Designing a minibinder against a blue light sensor protein

The target was a blue light sensor protein from Paracoccaceae, or possibly one domain of it. Its binding site combined a helix, the neighbouring strands and several loops, with nonpolar side chains set among charged and polar ones.

Target sequence: MTDPRLVPEGPRPAGQDASDLMTLSYRSVAQEDLSQPAIDGMVTKAQRFNASAGITGVLLHDGRYFLQILEGPLEQVTRLFSSISADTRHSEILPFAIRWLIRRRFDDWSMRLIGPMATRAVAADMAEIDGADPARIDRLATDVLAMLRR

Starting binder, 84 residues: QIYEKLIKLLKDMLKNSKDKISDEKMRELKDLFEEFKKSKKFDKKSLRLVVDLYQLIEELPFPNDIKDEFIKLSNELFKEYFKN

This is the structural model for those sequences.
């Protein structure tokens, strides 16, 4: 089944408000020795903030990298990313696939953590996901959604 | 103003581009990017334009080094917008 929320969207009509829905993804290198309780705490805080800010998405972690797909209002997503960029629990933060959305892909999740085994199943070579192929993120999102809906 | 010039240039390039971007258009784009960066105008309109530019840049057949340059400039805008 092809979900319209997963296809790339065309140019936005002129004149839309600043609260327009957008997406932003990034890849980063997780801090070495980051504990599972620390990751769980990060996710819990993210779930609370995202719920209040109208942000949805997923966070993939393969043991070395984080990759996050965020969806939400322009100011909230860019504010969150600014905070993410300052977080010392990861480094080498590379944003990509930034664009407007017509509708959310991860509407049911303020933040869903995908653990290492499931992450490797959908993104076996996360080091190669660097924004050079924007369609790769759409395929990843499709694969993650299919996994979560099983 | 600078934002509108950037958007117009990129839309013109998308409308007319099939395989290659001329050296002249590339130079014009780089000049506008530098002017945008120097303006230090970090308002909500700038955030909207950055998203518009990302979307247009990703749809154009730019070399990856040009796309990387824009990503770096846009990251700087995000950081500066929320610093204050």
């Amino acid at each position: 089944m092809t979900d319209p929320r997963l296809v790339p969207e065309g140019p936005r009509p002129a004149g839309q408000d600043a609260s327009d829905l957008m997406t932003l993804s990034y890849r980063s290198v997780a801090q070495e020795d980051l504990s599972q309780p620390a990751i769980d705490g990060m996710v819990t805080k993210a779930q609370r903030f995202n719920a209040s800010a109208g942000i949805t998405g997923v966070l993939l972690h393969d043991g070395r990298y984080f990759l996050q797909i965020l969806e939400g209002p322009l100011e909230q997503v860019t504010r969150l990313f600014s905070s993410i960029s300052a977080d010392t629990r990861h480094s080498e933060i590379l944003p990509f696939a930034i664009r407007w959305l017509i509708r959310r892909r991860f509407d049911d999740w303020s933040m869903r953590l995908i653990g290492p085994m499931a992450t490797r199943a959908v993104a076996a070579d996360m080091a190669e996901i660097d924004g050079a192929d924007p369609a790769r993120i759409d395929r990843l999102a499709t694969d993650v959604l299919a996994m979560l809906r099983r | 103003q600078i934002y509108e010039k950037l958007i117009k240039l990129l839309k013109d390039m998308l409308k007319n581009s099939k395989d290659k971007i001329s050296d002249e258009k590339m130079r014009e784009l780089k000049d506008l990017f530098e002017e945008f960066k120097k303006s230090k105008k970090f308002d909500k309109k700038s955030l909207r334009l950055v998203v518009d530019l990302y979307q247009l840049i990703e749809e154009l057949p730019f070399p990856n080094d040009i796309k990387d340059e824009f990503i770096k400039l846009s990251n700087e805008l995000f950081k500066e917008y929320f610093k204050n």

The binder's third helix lay against the target's Met22, Leu74 and Ala97 to Trp100, and its fourth against Glu75, Thr78, Arg79, Phe81 and Pro95. Every structure and effect on binding described here was predicted by computation, not measured. Each variant was made from the best design so far, the current lead, and compared with it. Mutations always refer to binder residues.

The first variant combined Asp52 to Ser with Asp68 to Lys, and the modelled interface improved greatly. Serine kept the aspartate's hydrogen bond to the target's Trp100, while Lys68 only grazed the target's Leu94, so these contacts explained little. Removing negative charge may have suited a site bordered by the target's Asp20 and Asp130, but neither mutation was tested alone. Both entered the current lead.

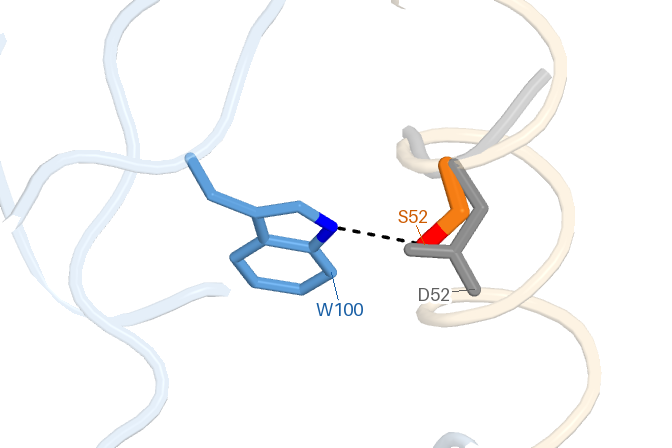
Asp52 to Ser beside the target's Trp100, with the old side chain gray, the new one orange and target residues blue. Here and below, any dashes link polar atoms that lie close in one sampled model; the text follows the consensus of the predictions, so the two can differ.

Phe82 to His raised computed binding and was carried forward. Phenylalanine had rested against the target's Glu75, Thr78 and Arg79. Histidine held those contacts and added hydrogen bonds to the backbone of Glu75 and Arg79 and the side chains of Thr78 and Arg79. A ring with polar nitrogens apparently suited this polar helix surface better than a hydrocarbon ring.

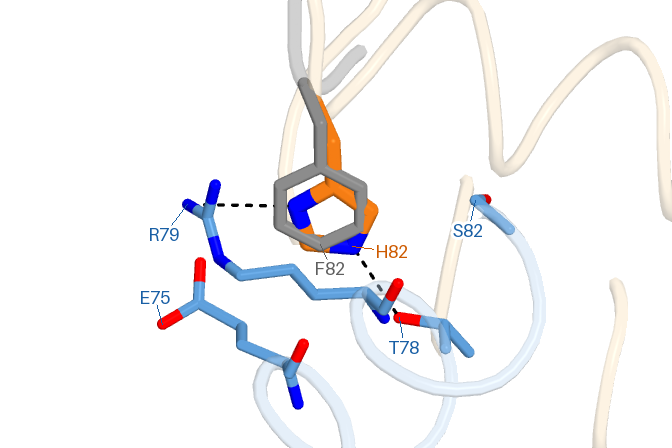
Phe82 to His with the target's Glu75, Thr78, Arg79 and Ser82.

With Ile71 to Phe and His82 to Gln, the modelled interface deteriorated. The binder shifted, and neither new residue held a lasting contact, whereas Ile71 had touched the target's Pro95 and Ile98. Losing the histidine's hydrogen bonds was a plausible cause, though the mutations were not separated. The current lead was retained.

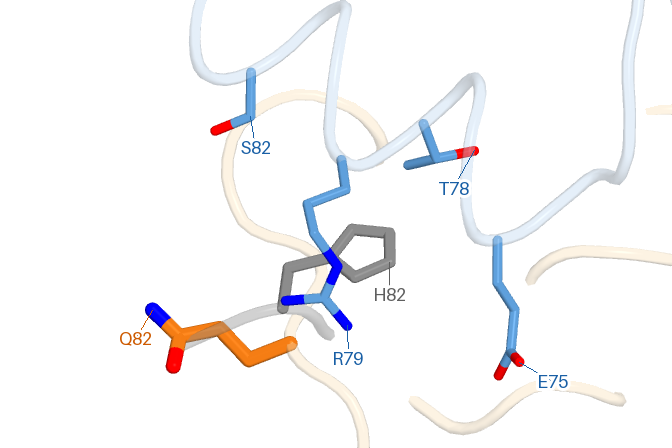
His82 to Gln with the target's Glu75, Thr78, Arg79 and Ser82.

Val51 to Met, Tyr54 to Met and Asn64 to Val together left computed binding about level. In a shifted pose, Met51 reached the target's Leu24 and Thr78 but left Arg99 and Trp100. Met54 exchanged the target's Phe96 and Ala97 for Phe81 and Pro95, and Val64 lost touch with its Ala132. Gains and losses may have cancelled, and none of the mutations was kept.

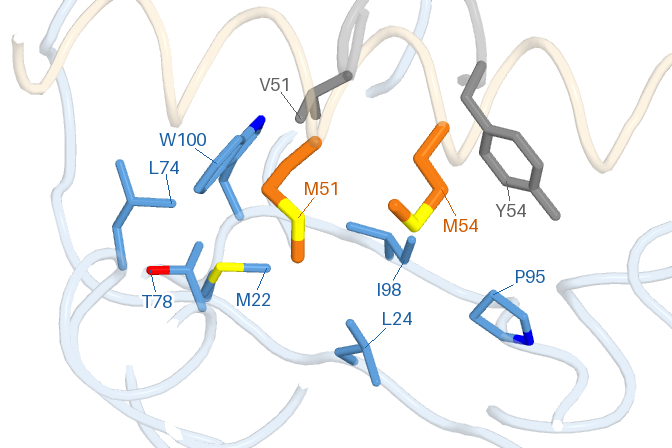
Val51 to Met and Tyr54 to Met among the target's Met22, Leu24, Thr78, Pro95, Ile98 and Trp100.

The combination of Leu47 to Phe, Glu58 to Met and Asn75 to Gln sent computed binding sharply down and was discarded. Glu58 had formed a salt bridge with the target's Arg99 and a hydrogen bond to the backbone of Ala97; methionine could supply neither, and only stayed against Pro134. Gln75 lacked the asparagine's bond to the target's Ser85. The bulkier Phe47 added contact with the target's Thr78, while nearby Val51 lost the target's Met22. Any of these could have contributed.

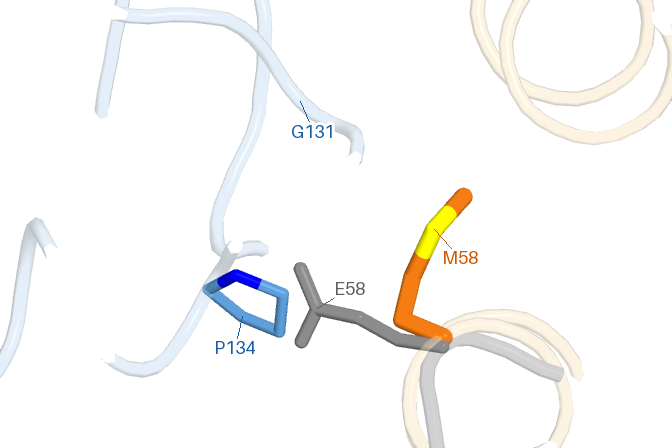
Glu58 to Met near the target's Gly131 and Pro134, with the old binder overlaid on the new pose.

When Tyr54 to Ser was paired with Asn75 to Gln, the modelled interface improved. Tyrosine had covered the target's Phe96, Ala97 and Ile98, whereas serine touched only Ile98 and hydrogen-bonded to its backbone. Gln75 this time preserved the asparagine's contact with the target's Phe81 and bond to Ser85. A small side chain may have fitted more easily against the target's loop, although the credit could not be divided. This variant became the current lead.

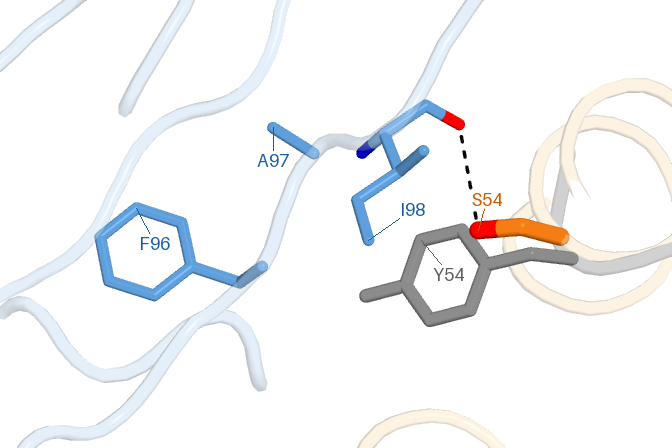
Tyr54 to Ser beside the target's Phe96, Ala97 and Ile98.

Computed binding fell with Glu58 to Tyr and Phe78 to Leu, and the pair was dropped. Tyr58 remained against the target's Pro134 without the salt bridge to Arg99. The smaller Leu78 still met the target's Thr78 but no longer reached Ile98. The pose also moved, so lost charge pairing and reduced nonpolar contact were both possible causes.

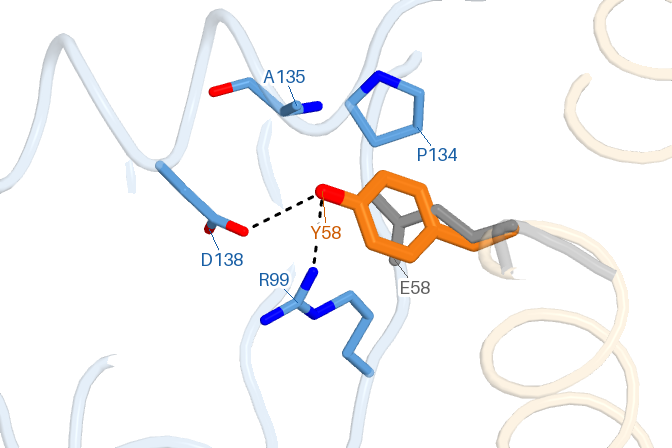
Glu58 to Tyr with the target's Arg99, Pro134, Ala135 and Asp138, the old binder overlaid on the new pose.

Glu58 to Pro with Tyr81 to Ser made the modelled interface deteriorate, leaving the current lead in place. Proline gave up the salt bridge to the target's Arg99 and, having no backbone amide hydrogen, may have disturbed the helix. Serine was apparently too short to replace the tyrosine's hydrogen bond to the target's Glu75.

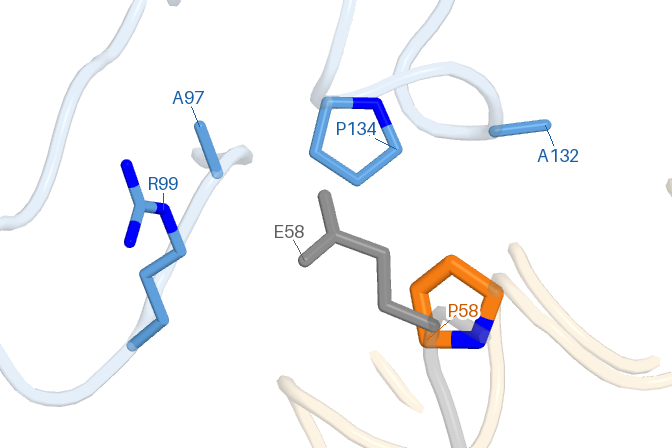
Glu58 to Pro near the target's Ala97, Arg99, Ala132 and Pro134.

Arg48 to Phe and Gln75 to Tyr produced a steep drop in computed binding and were not retained. Arg48 had paired with the target's Asp20 and lain against Leu74 and Trp100, while Gln75 had bonded to its Ser85. The binder now adopted a different pose, with Phe48 by the target's Val122, Ala146, Met147 and Arg150, and Tyr75 by its Met117 and Arg120. The polar pairings probably helped to specify the original placement.

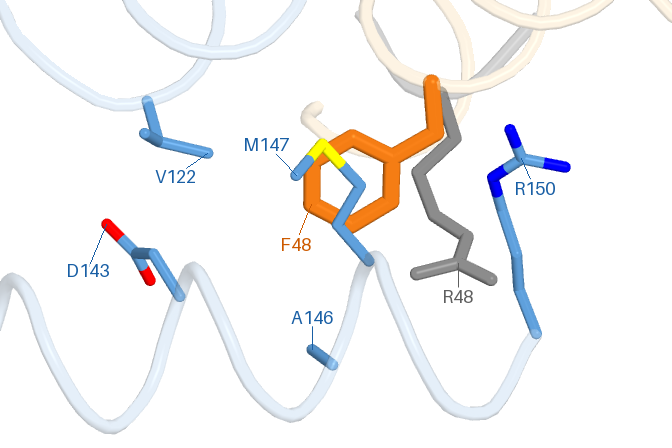
Arg48 to Phe among the target's Val122, Ala146, Met147 and Arg150, with the old binder overlaid on the new pose.

The next variant carried Phe42 to Ile, Ile71 to Phe and Lys79 to Ile, and computed binding went up. Position 42 made no lasting target contact in either form. Phe71 lay against the target's Pro95 and Phe96, where isoleucine had met Pro95 and Ile98. Ile79 settled against the target's Ser82 and Ser85, whereas lysine had only brushed Ser82. Closer packing along the fourth helix may explain the gain, though no mutation was isolated. Phe71 had made no contact alongside Gln82, so its fit seemed to depend on context. All three joined the current lead.

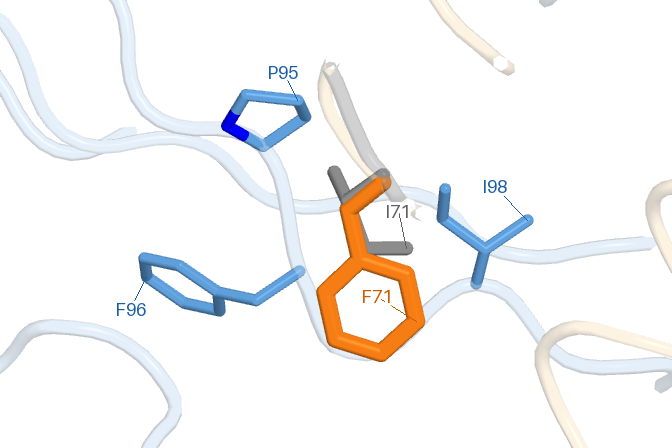
Ile71 to Phe beside the target's Pro95, Phe96 and Ile98, with the old binder overlaid on the new pose.

Lys44 to Met made no appreciable difference to the modelled interface and was not adopted. Methionine lost the salt bridge to the target's Asp20 but kept contact with Leu74 and Glu75. That bridge appeared dispensable, perhaps because the binder's Arg48 also paired with Asp20.

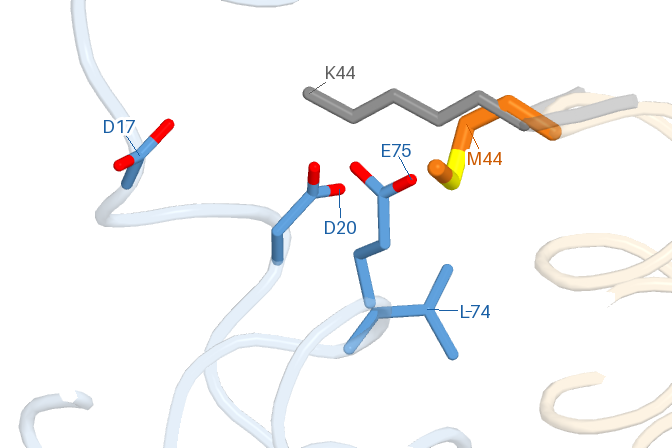
Lys44 to Met with the target's Asp17, Asp20, Leu74 and Glu75.

After Val51 to Tyr and Gln75 to Glu, the modelled interface deteriorated severely, and the variant was set aside. No reliable placement of the binder emerged, so explanations were tentative. Valine had nestled among the target's Met22, Ile98, Arg99 and Trp100, where tyrosine may have been too large. Glutamate introduced a charge where neutral glutamine had met the target's Phe81 and Ser85.

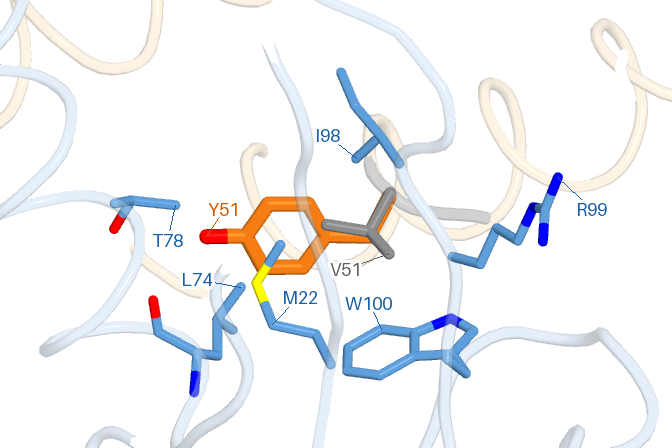
Val51 to Tyr among the target's Met22, Ile98, Arg99 and Trp100, with the variant overlaid on the earlier design's pose.

Computed binding held steady with Leu47 to Ile and Lys72 to Glu, so the current lead stood. Isoleucine touched the target's Leu74 as leucine had. Glu72 lost the lysine's hydrogen bond to the backbone of the target's Ile93 and only skimmed Leu94 and Pro95, suggesting that this bond contributed little.

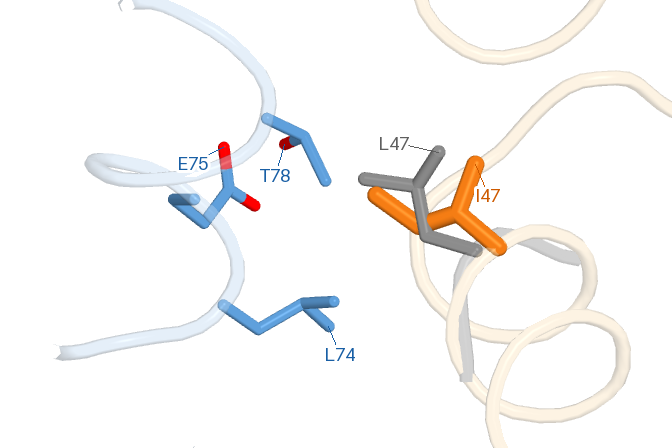
Leu47 to Ile beside the target's Leu74, Glu75 and Thr78.

Glu58 to Gln and Tyr81 to His left the modelled interface about as good as before, and neither was kept. Glutamine replaced the salt bridge to the target's Arg99 with hydrogen bonds to the backbone of Ala97 and Ile98. His81 preserved the bond to the target's Glu75. Position 58 thus seemed to need a well-placed polar group rather than a charge.

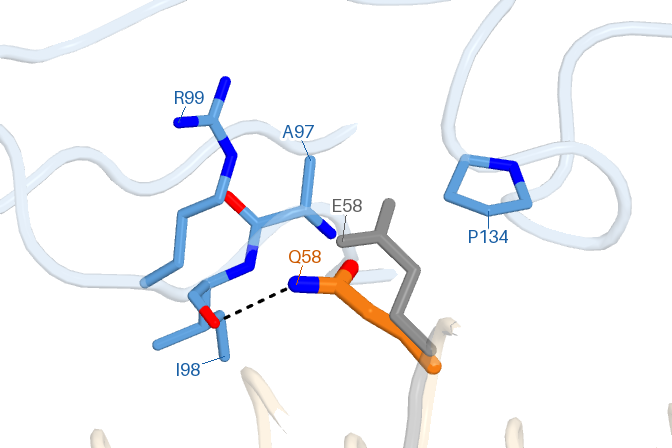
Glu58 to Gln with the target's Ala97, Ile98, Arg99 and Pro134.

Ser54 to Met, on its own, lowered computed binding and was rejected. Both residues touched the target's Ile98, but the binder's Gln55 lost its backbone hydrogen bond to Ile98, and its Glu58 lost the salt bridge to Arg99. The longer side chain probably disturbed its neighbours' fit. The earlier, neutral variant with Met54 had replaced an already bulky tyrosine, consistent with a preference for a small residue.

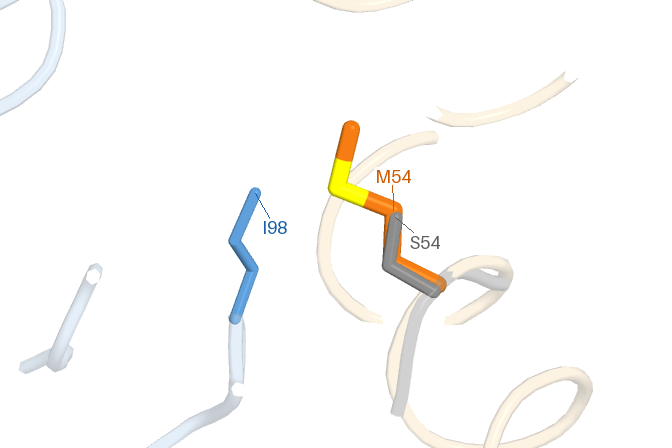
Ser54 to Met beside the target's Ile98.

Leu32 to Phe, Val51 to Lys and Gln75 to Glu caused a large fall in computed binding, and none was carried forward. The binder again could not be placed with confidence. Leu32 had touched the target's Pro11, and Lys51 would have put a positive charge in a largely nonpolar pocket near the target's Arg99. However, both unplaced variants shared the binder's Glu75, so position 51 could not be held solely responsible.

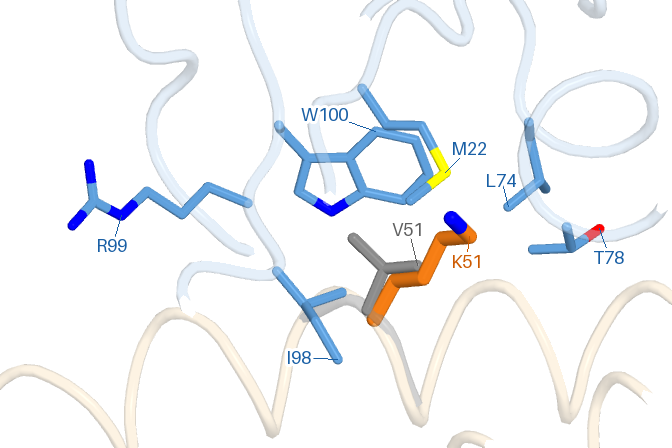
Val51 to Lys among the target's Met22, Ile98, Arg99 and Trp100, with the variant overlaid on the earlier design's pose.

With Ser52 to Thr and Phe71 to Met, the modelled interface was essentially unchanged in quality, and the current lead remained. Threonine's hydroxyl maintained the bond to the target's Trp100. Methionine covered the target's Pro95 and Phe96 and also reached Ile98, suggesting that position 71 did not require a ring.

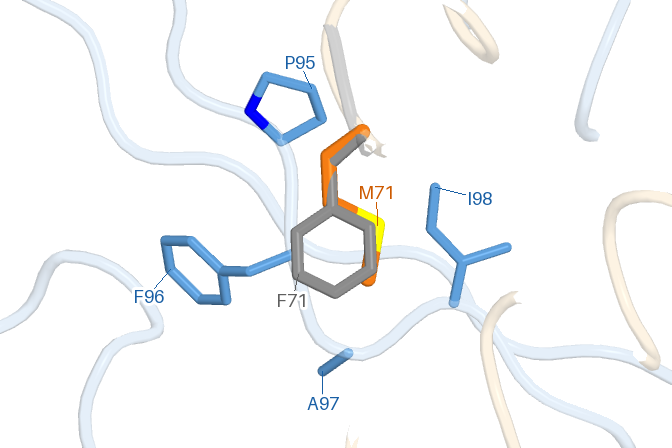
Phe71 to Met with the target's Pro95, Phe96, Ala97 and Ile98.

Leu47 to Ile combined with Glu58 to Gln had no clear effect on computed binding and was not taken up. Ile47 stayed against the target's Leu74, and Gln58 traded the Arg99 salt bridge for a bond to the backbone of the target's Ile98. Both substitutions again appeared tolerated.

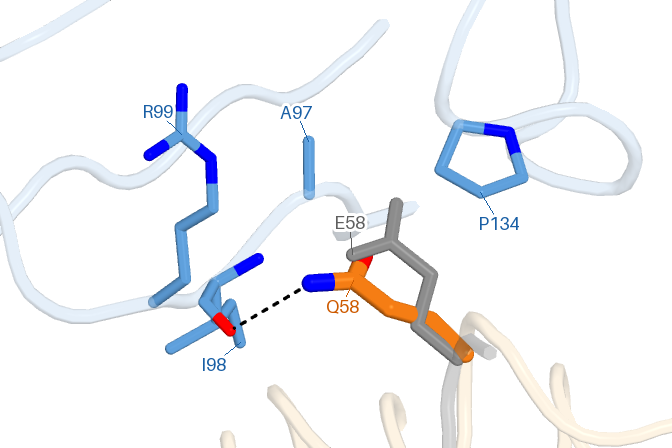
Glu58 to Gln near the target's Ala97, Ile98, Arg99 and Pro134.

The best design overall carried Phe42 to Ile, Asp52 to Ser, Tyr54 to Ser, Asp68 to Lys, Ile71 to Phe, Asn75 to Gln, Lys79 to Ile and Phe82 to His. Its computed binding was far above that of the starting binder, and its interface was predicted with confidence. In it, Lys68 formed a salt bridge with the target's Asp130.

Final sequence: QIYEKLIKLLKDMLKNSKDKISDEKMRELKDLFEEFKKSKKIDKKSLRLVVSLSQLIEELPFPNDIKKEFFKLSQELFIEYHKN

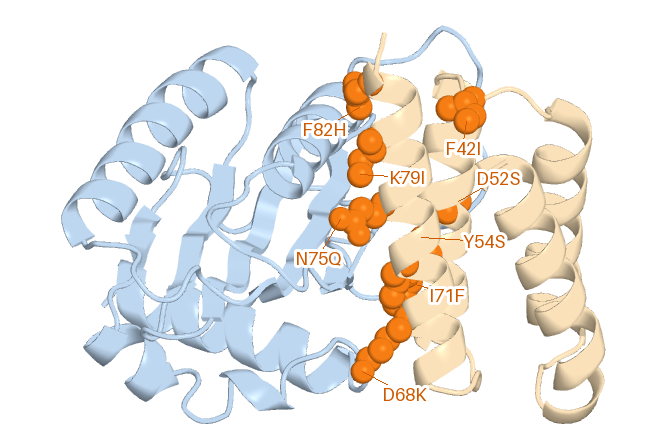
The final complex, with the target pale blue, the binder pale orange and side chains that differ from the start as orange spheres.

On the binder's third helix, the predictions favored an aliphatic residue at 47 against the target's Leu74, Arg48 facing its Asp20, and a moderately sized nonpolar residue at 51 by its Met22 and Ile98. They also favored serine or threonine at 52 for the target's Trp100, a small residue at 54, and glutamate or glutamine at 58 to engage the target's Ala97 to Arg99 loop.

On the fourth helix, the clearest predicted preference was His82, hydrogen-bonded to the target's Glu75, Thr78 and Arg79. The best-performing models also had Lys68, phenylalanine or methionine at 71 over the target's Pro95 and Phe96, a neutral amide at 75 toward its Ser85, Phe78, Ile79, and tyrosine or histidine at 81 reaching its Glu75.

The predictions argued against methionine in place of Ser54. Less certainly, since these mutations came in combinations, they disfavored aromatic residues at 47, 48, 51 and 75, lysine at 51, glutamate at 75, methionine, tyrosine or proline at 58, leucine at 78, serine at 81 and glutamine at 82.